Side-chain swaps in a nanobody against a Rab-GAP TBC domain

The target was a Rab-GAP TBC domain-containing protein from Percomorphaceae, possibly a single domain of the full protein. All structures and binding effects described here were predicted by computation, and none was measured in an experiment.

Target sequence: MKVQWKSVSEEQEMRNSLLRGYRNLIERDVNRTDRNNTFFSGNDNPGLTLLHDVLMTYCMYNFDLGYVQGMSDLLAPLLFVTQNEVESFWCLTGFMDLVHLNFEESQEAMKKQLLQLSLLLRALDPELCDFLDSQDSGSLCFCFRWLLIWFKREFSFEDILTLWEVLWTRLPCENFHLLVACSILESQRGELIGRSVV

Starting nanobody, a VHH of 121 residues: QVQLQESGGGLVQAGGSLRLSCAASGTILPHENMGWYRQAPGKEREFVAAIWRFGIAEYADSVKGRFTISRDNAKNTVYLQMNSLKPEDTAVYYCAVGLDIDPGPSDWDYWGQGTQVTVSS

A model of the two together, with the target as the first chain:
């Protein structure tokens, strides 16, 4: 539905401008999210329309946060499994209650998580950490997307839904996702060291 | 929307230096992926350098050791320090911003107008 904004107040015009900006960001994310999955592939796909519509609804629901790139990655598996616009919206809302700080403009939560990850990795594998420091990678910035969208791009839909169910329980601890990140780094240890030396 | 404005181009003799700047304005997050491309007359636009989120830099082989990319997150500005310039560096230099959390080679969302760099022999 196209709404006429000519009669809105100055405050409403500011909100309309923000909404147009958020819509553009949503459209860009929708066009690049999971296009290799048959549920979201192709042109004029109903799955893409649902993805767009739920993200727009969430943006209006939590307008103070609005839309930030990456939120589509959280929604896509939820929409795939629920096959339902209303259910996927409320699942996204619940998910965002846990991770919304990752999307804050200040990035304080993301910086804190990267620091916590580096401290955990230092405790578990100081040799790997020394190597990463020597490559100017000790900040672990290459792990940013893992923590931002809770590994969504690192696993299949089936595996990520299983992992998210565990993370949502906050068991065995609140920061279990940092231990998952450490496990990924340890599984890639030889490749990381070999790739940087070569 | 994001608007990109390059500056710092000009005419310089071979062996000289220039520093390009690209100021990003509009609604973007700090630490977005930012990069530089260039296009010489009659050639396709080519990658020069990028600074990824949280400061990881990447360079084309043709400019490694001569060019340095850096970023001032407080000003949403990316810089390209170009040293030991050669005539083959002559091109229009374009700034780019990628909004995907992990942009691929074709995923740059915004481009600047370009700034001319001319290196005379």
């Amino acid at each position: 539905m196209k709404v006429q904004w000519k009669s809105v107040s100055e405050e409403q015009e500011m909100r309309n401008s923000l909404l147009r900006g958020y819509r553009n960001l949503i459209e860009r994310d929708v066009n690049r999210t999971d296009r290799n999955n048959t549920f979201f592939s192709g042109n004029d796909n109903p799955g893409l329309t649902l993805l767009h519509d739920v993200l727009m609804t969430y943006c209006m629901y939590n307008f103070d946060l609005g839309y930030v790139q990456g939120m589509s990655d959280l929604l896509a598996p939820l929409l795939f499994v629920t096959q339902n616009e209303v259910e996927s919206f409320w699942c996204l809302t619940g998910f965002m209650d846990l991770v919304h700080l990752n999307f804050e403009e200040s990035q304080e939560a993301m910086k804190k998580q990267l620091l916590q990850l580096s401290l955990l990795l230092r405790a578990l594998d100081p040799e790997l950490c020394d190597f990463l420091d020597s490559q100017d990678s000790g900040s672990l910035c290459f792990c940013f997307r893992w923590l931002l969208i809770w590994f969504k791009r690192e696993f299949s839909f089936e595996d990520i839904l299983t992992l998210w169910e565990v993370l949502w329980t906050r068991l065995p601890c609140e920061n279990f996702h940092l231990l998952v990140a450490c496990s990924i780094l340890e599984s890639q240890r030889g490749e990381l060291i070999g790739r940087s030396v070569v | 929307q994001v608007q990109l404005q390059e500056s710092g181009g000009g005419l310089v003799q071979a062996g000289g230096s220039l520093r390009l700047s690209c100021a990003a304005s509009g609604t973007i997050l700090p630490h977005e992926n930012m990069g530089w491309y260039r296009q010489a007359p009659g050639k396709e636009r080519e990658f020069v350098a990028a600074i990824w989120r949280f400061g990881i830099a990447e360079y084309a082989d043709s400019v490694k050791g001569r060019f340095t990319i850096s970023r001032d997150n407080a000003k949403n500005t990316v810089y390209l320090q170009m040293n030991s310039l050669k005539p083959e560096d002559t091109a229009v230099y374009y700034c780019a911003v990628g909004l995907d959390i992990d942009p691929g080679p074709s995923d740059w969302d915004y481009w600047g107008q370009g700034t001319q760099v001319t290196v005379s022999s």

Residues are numbered sequentially along each chain, not by an antibody scheme. The starting design met a largely helical face of the target with all three CDRs. In CDR1, Leu29, Pro30 and His31 touched target Val68, Glu105 and Gln107, respectively. In CDR2, Arg53, Phe54 and Ile56 covered a patch formed by target Leu114, Cys141 and Phe144. From CDR3, Ile101 reached in among target Gln69, Arg145, Leu148, Ile149 and Arg153, while Asp100, Asp102 and Asp109 formed salt bridges with target arginines. Each design was compared with the template, meaning the best design up to that point, and every swap was in the binder.

The first design carried Arg53Trp, in CDR2, where the arginine lay against target Phe144. Computed binding went up, and this became the template. Trp53 kept Phe144 and also reached target Leu148, so a broad aromatic ring probably suited this hydrophobic patch better than a charged side chain. In CDR1, His31 traded target Gln107 for Val68 and a backbone hydrogen bond to Gln69, while Leu29 left Val68.

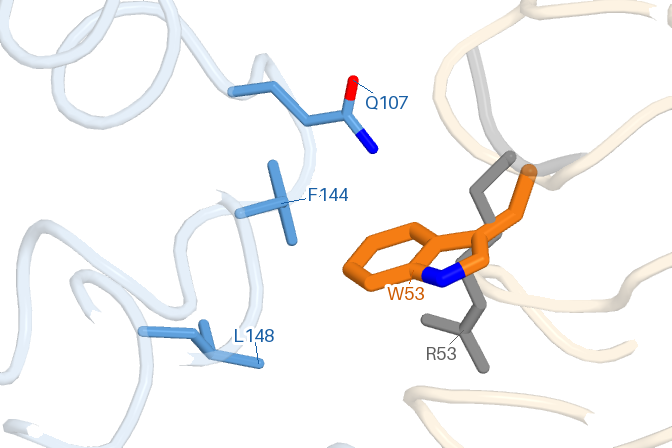
Arg53Trp near target Gln107, Phe144 and Leu148, with the old binder laid onto the new pose, the old side chain gray, the new one orange and target residues blue. Only one of the repeated predictions is pictured each time, with dashes for its possible hydrogen bonds; only those that persist from model to model count as bonds in the text.

Leu99Phe changed a CDR3 leucine that rested on target Leu25. Computed binding held steady, and the template stayed. The phenylalanine met the same Leu25, apparently exchanging one hydrophobic contact for another. New contacts from binder Leu29 to target Gly21 and from His31 to target Glu105 brought no net benefit.

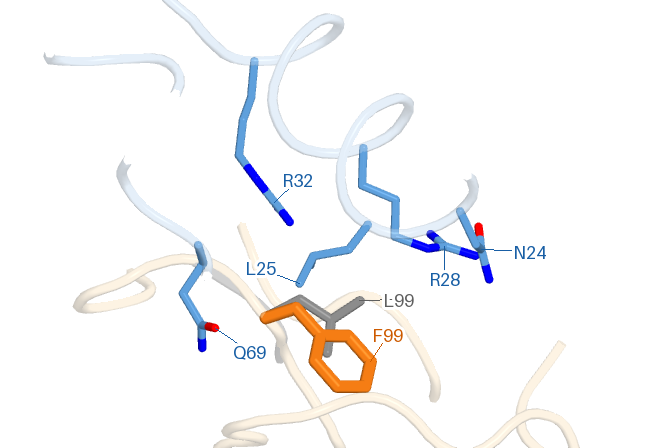
Leu99Phe beside target Leu25, Arg28 and Gln69.

Ile101Asn replaced the isoleucine lodged among target Gln69, Leu148, Ile149 and Arg153. Computed binding went down sharply, and the binder could no longer be placed reliably. A polar amide was probably a poor substitute in a pocket lined by leucine, isoleucine and the aliphatic part of an arginine.

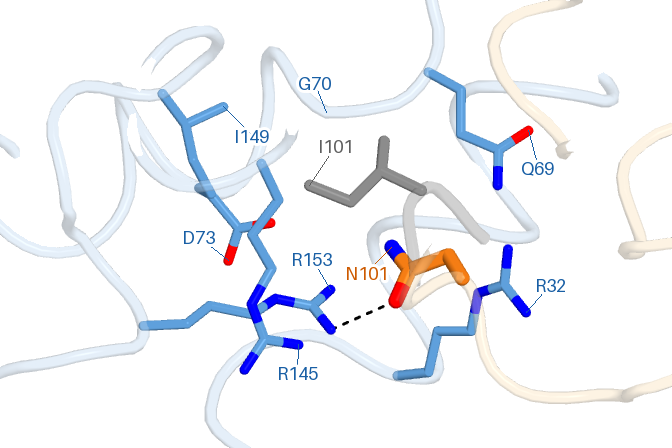
Ile101Asn among target Gln69, Arg145, Ile149 and Arg153.

In CDR1, Thr27Glu altered a residue touching target Gly21. There was no real change in computed binding, so the swap was left out. Glu27 leaned on target Arg20 instead, without a salt bridge, and His31 picked up target Glu105. Opposite charges that merely neighbor each other at the rim may gain little.

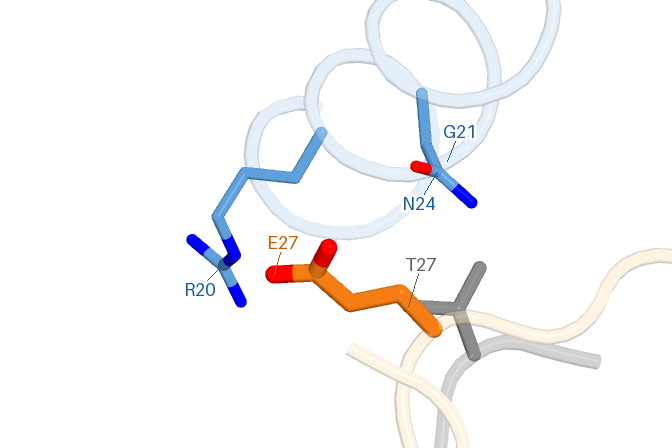
Thr27Glu near target Arg20, Gly21 and Asn24.

The next design combined Pro30Lys/Glu58Lys. Pro30 had touched target Glu105, whereas Glu58 in CDR2 had no lasting contact with the target. The pair sent computed binding up, and both swaps entered the template. Lys30 only grazed target Gln69, Lys58 stayed clear of the interface, and Trp53 lost target Leu148. These contacts did not explain the gain, and neither swap could be credited alone.

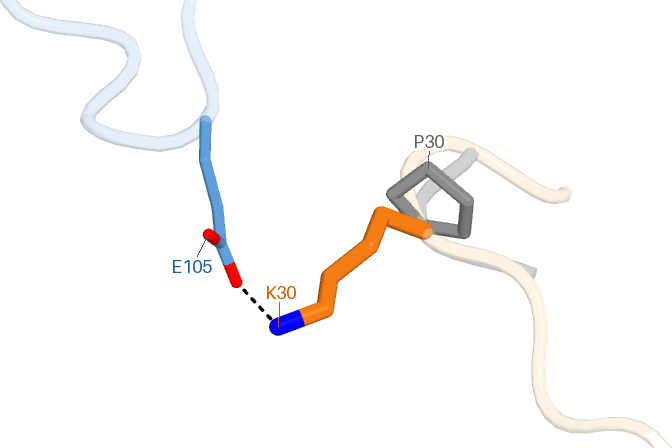
Pro30Lys near target Glu105.

Ile101Thr returned to the CDR3 residue enclosed by target Gln69, Arg145, Leu148, Ile149 and Arg153. Computed binding went far down, with no dependable arrangement of the complex. Threonine keeps the branched shape of isoleucine but is shorter and carries a hydroxyl. As with asparagine, the likely cost was lost hydrophobic filling.

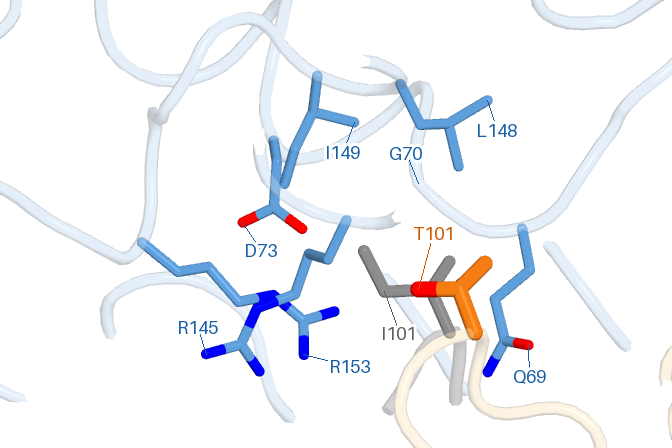
Ile101Thr among target Gln69, Leu148, Ile149 and Arg153.

Leu29Met/Asp100His changed two loops at once. Leu29 lay on target Gly21 and Leu25, while Asp100 formed salt bridges with target Arg32 and Arg153, despite sitting near the like-charged target Asp29. The result was a large drop in computed binding and an uncertain pose. Losing the carboxylate between two arginines seemed the likelier cause, though the pair did not isolate it.

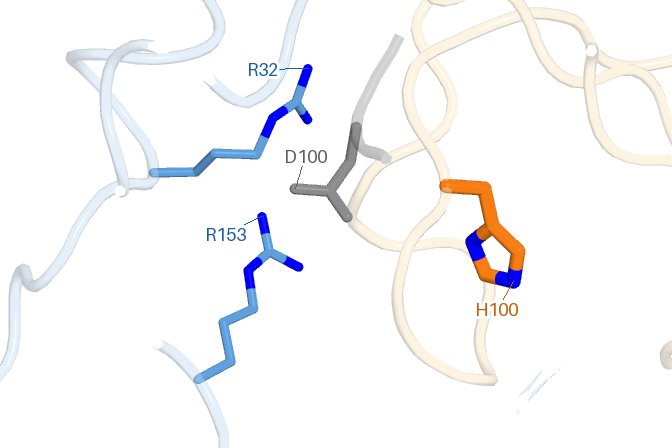
Asp100His near target Arg32 and Arg153, with the variant laid onto the earlier design's pose.

In His31Tyr/Trp53Leu, the histidine had touched target Val68 and made a backbone hydrogen bond to Gln69, and the tryptophan had covered target Gln107 and Phe144. Computed binding went down steeply. Tyr31 found no stable partner, and the smaller Leu53 only brushed the residues that tryptophan had covered. Both sites lost contact, so either swap could have been responsible.

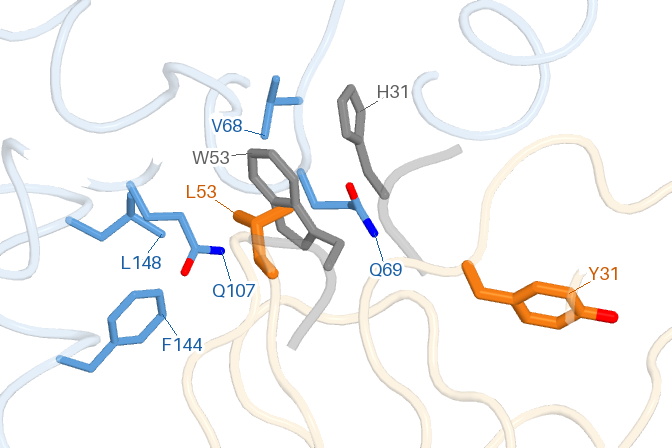
His31Tyr/Trp53Leu with target Val68, Gln69, Gln107 and Phe144, the old binder laid onto the new pose.

Ile56Thr changed the CDR2 residue lying against target Cys141. Computed binding stayed about level, and the isoleucine was retained. Thr56 made only faint contact with Cys141, which suggested that this contact contributed little.

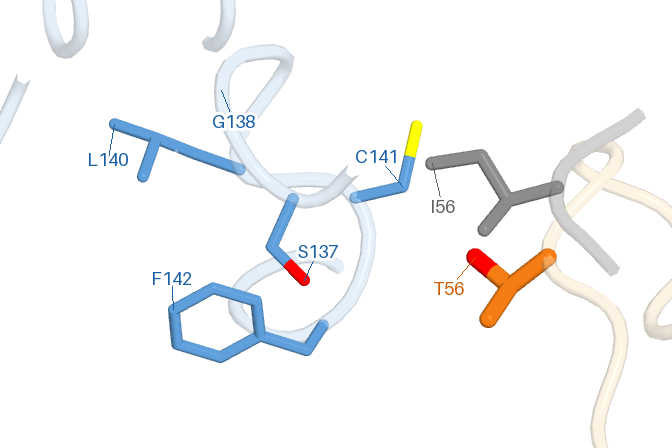
Ile56Thr beside target Leu140, Cys141 and Phe142.

Ile101Trp placed a large aromatic residue where isoleucine met target Gln69, Arg145, Leu148, Ile149 and Arg153. Computed binding went down by a wide margin. Trp101 touched all of these and target Gly70 as well, but the binder shifted. Asp109 no longer lay against target Arg28, and Tyr110 lost its hydrogen bonds to target Asn24 and Arg28. The ring was probably too bulky for the pocket. Together with the asparagine and threonine results, this pointed to a need for both hydrophobicity and a close fit.

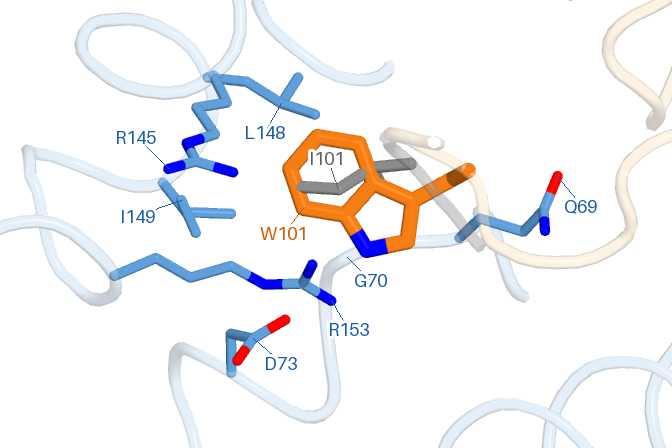
Ile101Trp among target Gln69, Gly70, Arg145, Leu148 and Arg153.

Asp100Val, made alone, replaced the aspartate bridging target Arg32 and Arg153. Computed binding went down heavily, and no trustworthy pose emerged. Valine would relieve any repulsion from target Asp29 but cannot pair with arginine, so the salt bridges appeared to be worth much more than that repulsion cost.

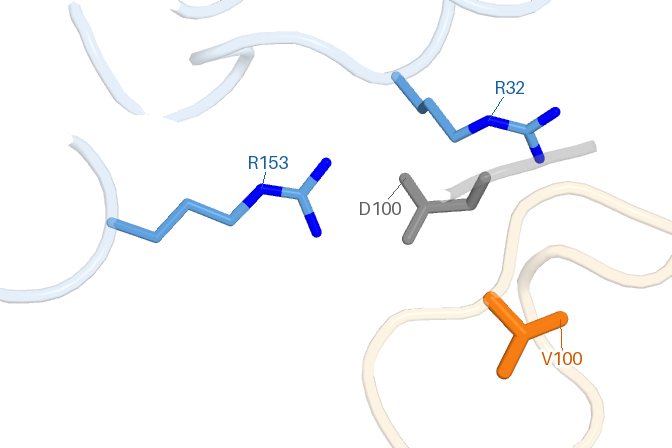
Asp100Val near target Arg32 and Arg153, with the variant laid onto the earlier design's pose.

Phe54Ser/Asp100Leu changed the same aspartate along with a CDR2 ring resting on target Phe144. Again computed binding went far down, and the binder's placement was unresolved. Every design lacking Asp100 had behaved this way, so the missing charge could have been enough. The effect of Ser54 could not be separated from it.

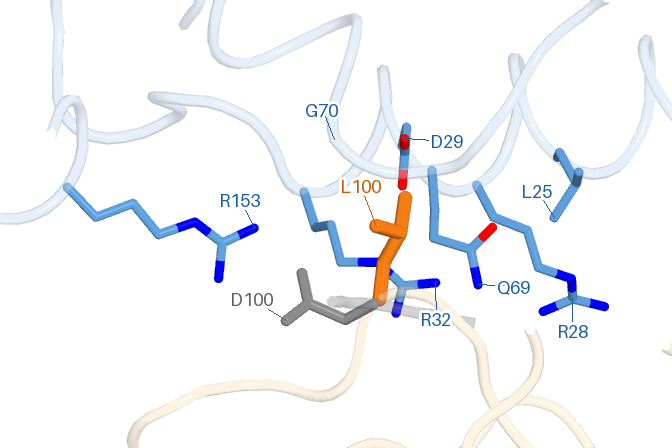
Asp100Leu near target Asp29, Arg32 and Arg153, with the variant laid onto the earlier design's pose.

Leu99Tyr/Asp109Gln lay entirely within CDR3. Leu99 touched target Leu25 and Arg28 and made a backbone hydrogen bond to Gln69, while Asp109 formed salt bridges with target Arg28 and Arg32. With these swaps, computed binding went down. Tyr99 kept Leu25 and the hydrogen bond, and Gln109 still touched Arg28 but could form neither salt bridge. Tyr110 also lost its hydrogen bond to target Asn24. Binder Asp107 paired with Arg32 and Trp53 regained target Leu148, evidently without making up the difference. The lost charge was a plausible cause, although the tyrosine may have contributed.

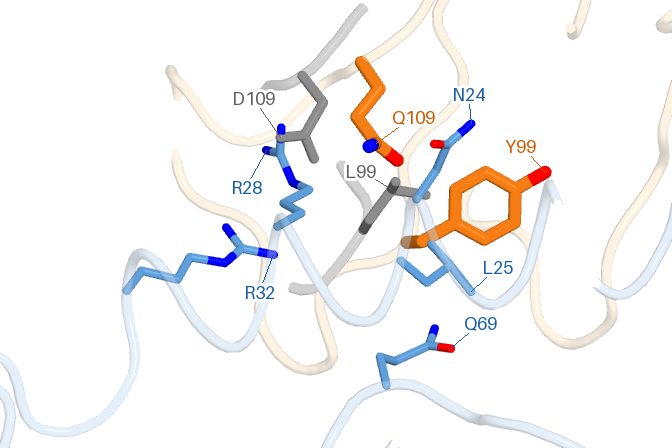
Leu99Tyr/Asp109Gln with target Asn24, Leu25, Arg28 and Arg32.

Leu29Asp put an acid in place of the CDR1 leucine on target Gly21 and Leu25. Computed binding was essentially unchanged, and the swap was not kept. The new aspartate still touched Leu25, but the pose shifted. Binder Glu32 gained a salt bridge with target Arg28, and Lys64 a hydrogen bond to the backbone of target Gln135. Trp53 moved from target Gln107 to Gln69, and Asp109 lay against Arg28 no longer. The gains and losses apparently balanced.

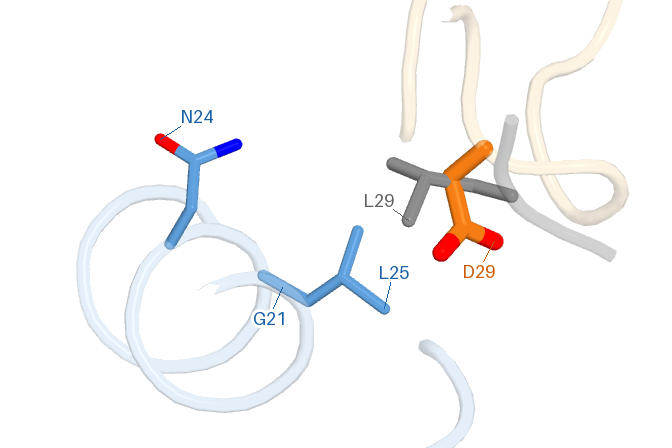
Leu29Asp near target Gly21, Asn24 and Leu25.

His31Arg replaced the histidine that touched target Val68 and made a backbone hydrogen bond to Gln69. Computed binding went up, making this the new template. Arg31 preserved both contacts, reached target Phe103, and hydrogen-bonded to the backbone of target Asn102 and Glu104. Its length and its guanidinium donors probably let it engage carbonyl groups that histidine did not reach.

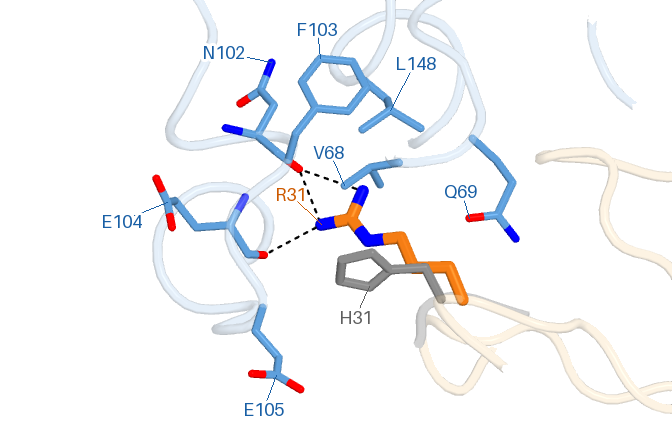
His31Arg with target Val68, Gln69, Asn102, Phe103 and Glu104.

Leu99Phe was then made in this template, where the leucine touched target Leu25 and made a backbone hydrogen bond to Gln69. This time computed binding went down. Phe99 lay against Leu25 and target Arg28 but lacked the hydrogen bond. Lys30, which in this template touched target Val68 and hydrogen-bonded to the Leu65 backbone and to Gln69, lost all three interactions. The larger ring may have disturbed a CDR1 arrangement that was absent when the same swap proved neutral.

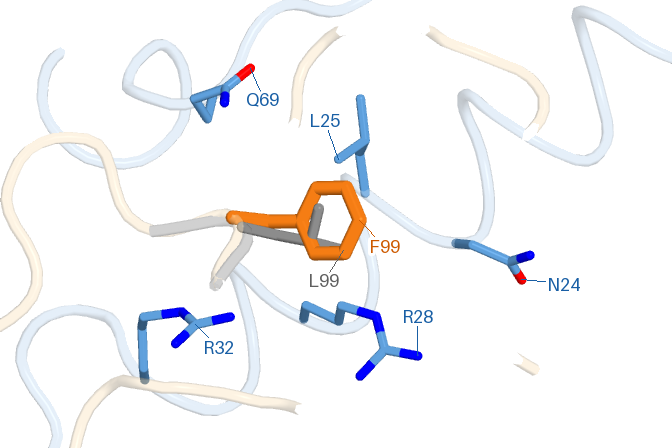
Leu99Phe in the Arg31 template, beside target Leu25, Arg28 and Gln69.

Ala57Pro changed a CDR2 residue with no persistent target contact. Computed binding went down markedly. Pro57 made no contact either, but the binder shifted: Lys30 left target Leu65, Val68 and Gln69 for a salt bridge with Glu105, and Arg31 met target Leu25. Proline restricts the backbone and removes an amide hydrogen, so it may have distorted the strand supporting CDR2.

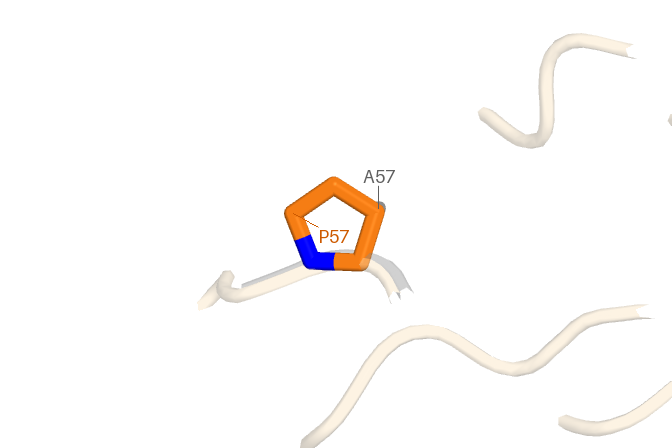
Ala57Pro, with the old binder laid onto the new pose and no target residue near enough to be drawn.

Pro103Asn altered a CDR3 proline that likewise had no regular partner on the target. Computed binding went a long way down. Asn103 touched target Phe142 and hydrogen-bonded to its backbone, but Lys30 lost its hydrogen bonds to target Leu65 and Gln69, and Arg31 lost target Phe103. The proline may have held CDR3 in a shape that let both loops settle together.

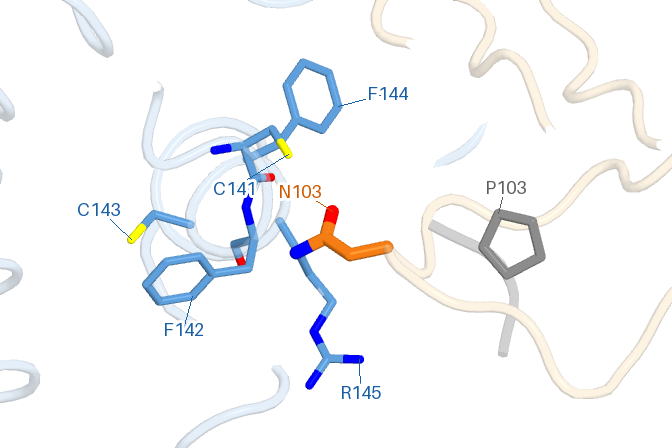
Pro103Asn near target Phe142, Phe144 and Arg145, with the old binder laid onto the new pose.

The best design overall carried Pro30Lys/His31Arg/Arg53Trp/Glu58Lys. Its computed binding was far above that of the starting nanobody, and its interface was predicted with confidence.

Final sequence: QVQLQESGGGLVQAGGSLRLSCAASGTILKRENMGWYRQAPGKEREFVAAIWWFGIAKYADSVKGRFTISRDNAKNTVYLQMNSLKPEDTAVYYCAVGLDIDPGPSDWDYWGQGTQVTVSS

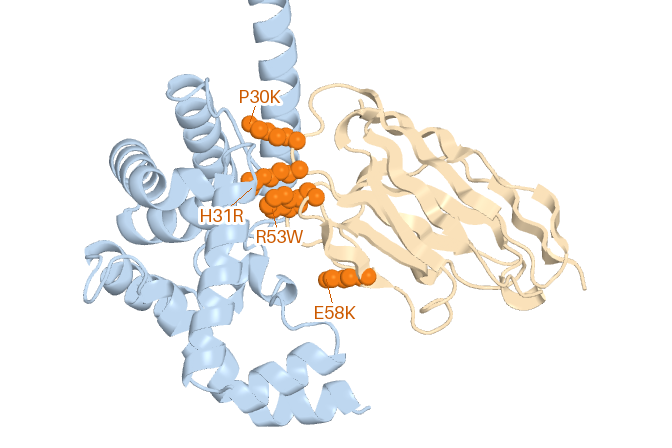
The whole final complex, with the target pale blue, the binder pale orange and the side chains that differ from the start as orange spheres.

Against this target, the predictions favor a CDR3 that sets a snug aliphatic residue among acids. Ile101 fits the pocket by target Leu148 and Ile149, and Asp100 pairs with target Arg32 and Arg153. Asp109 and Asp102 add salt bridges to target Arg28, Arg32 and Arg145, though neither was tested alone. Leucine is preferred at binder position 99, and Tyr110 supplies hydrogen bonds to target Asn24 and Arg28.

In CDR2, the predictions favor tryptophan at 53 against target Phe144, flanked by the aromatic Trp52 and Phe54, the latter reaching target Met110 and Leu114. In CDR1, they favor long hydrogen-bond donors directed at the target backbone, most clearly Arg31, with Lys30 alongside. Binder positions 27, 29 and 56 each tolerated a polar swap. The predictions argue against polar or oversized residues at 101, losing the acid at 100, introducing proline at 57 and removing it at 103, even when such a swap adds a contact of its own.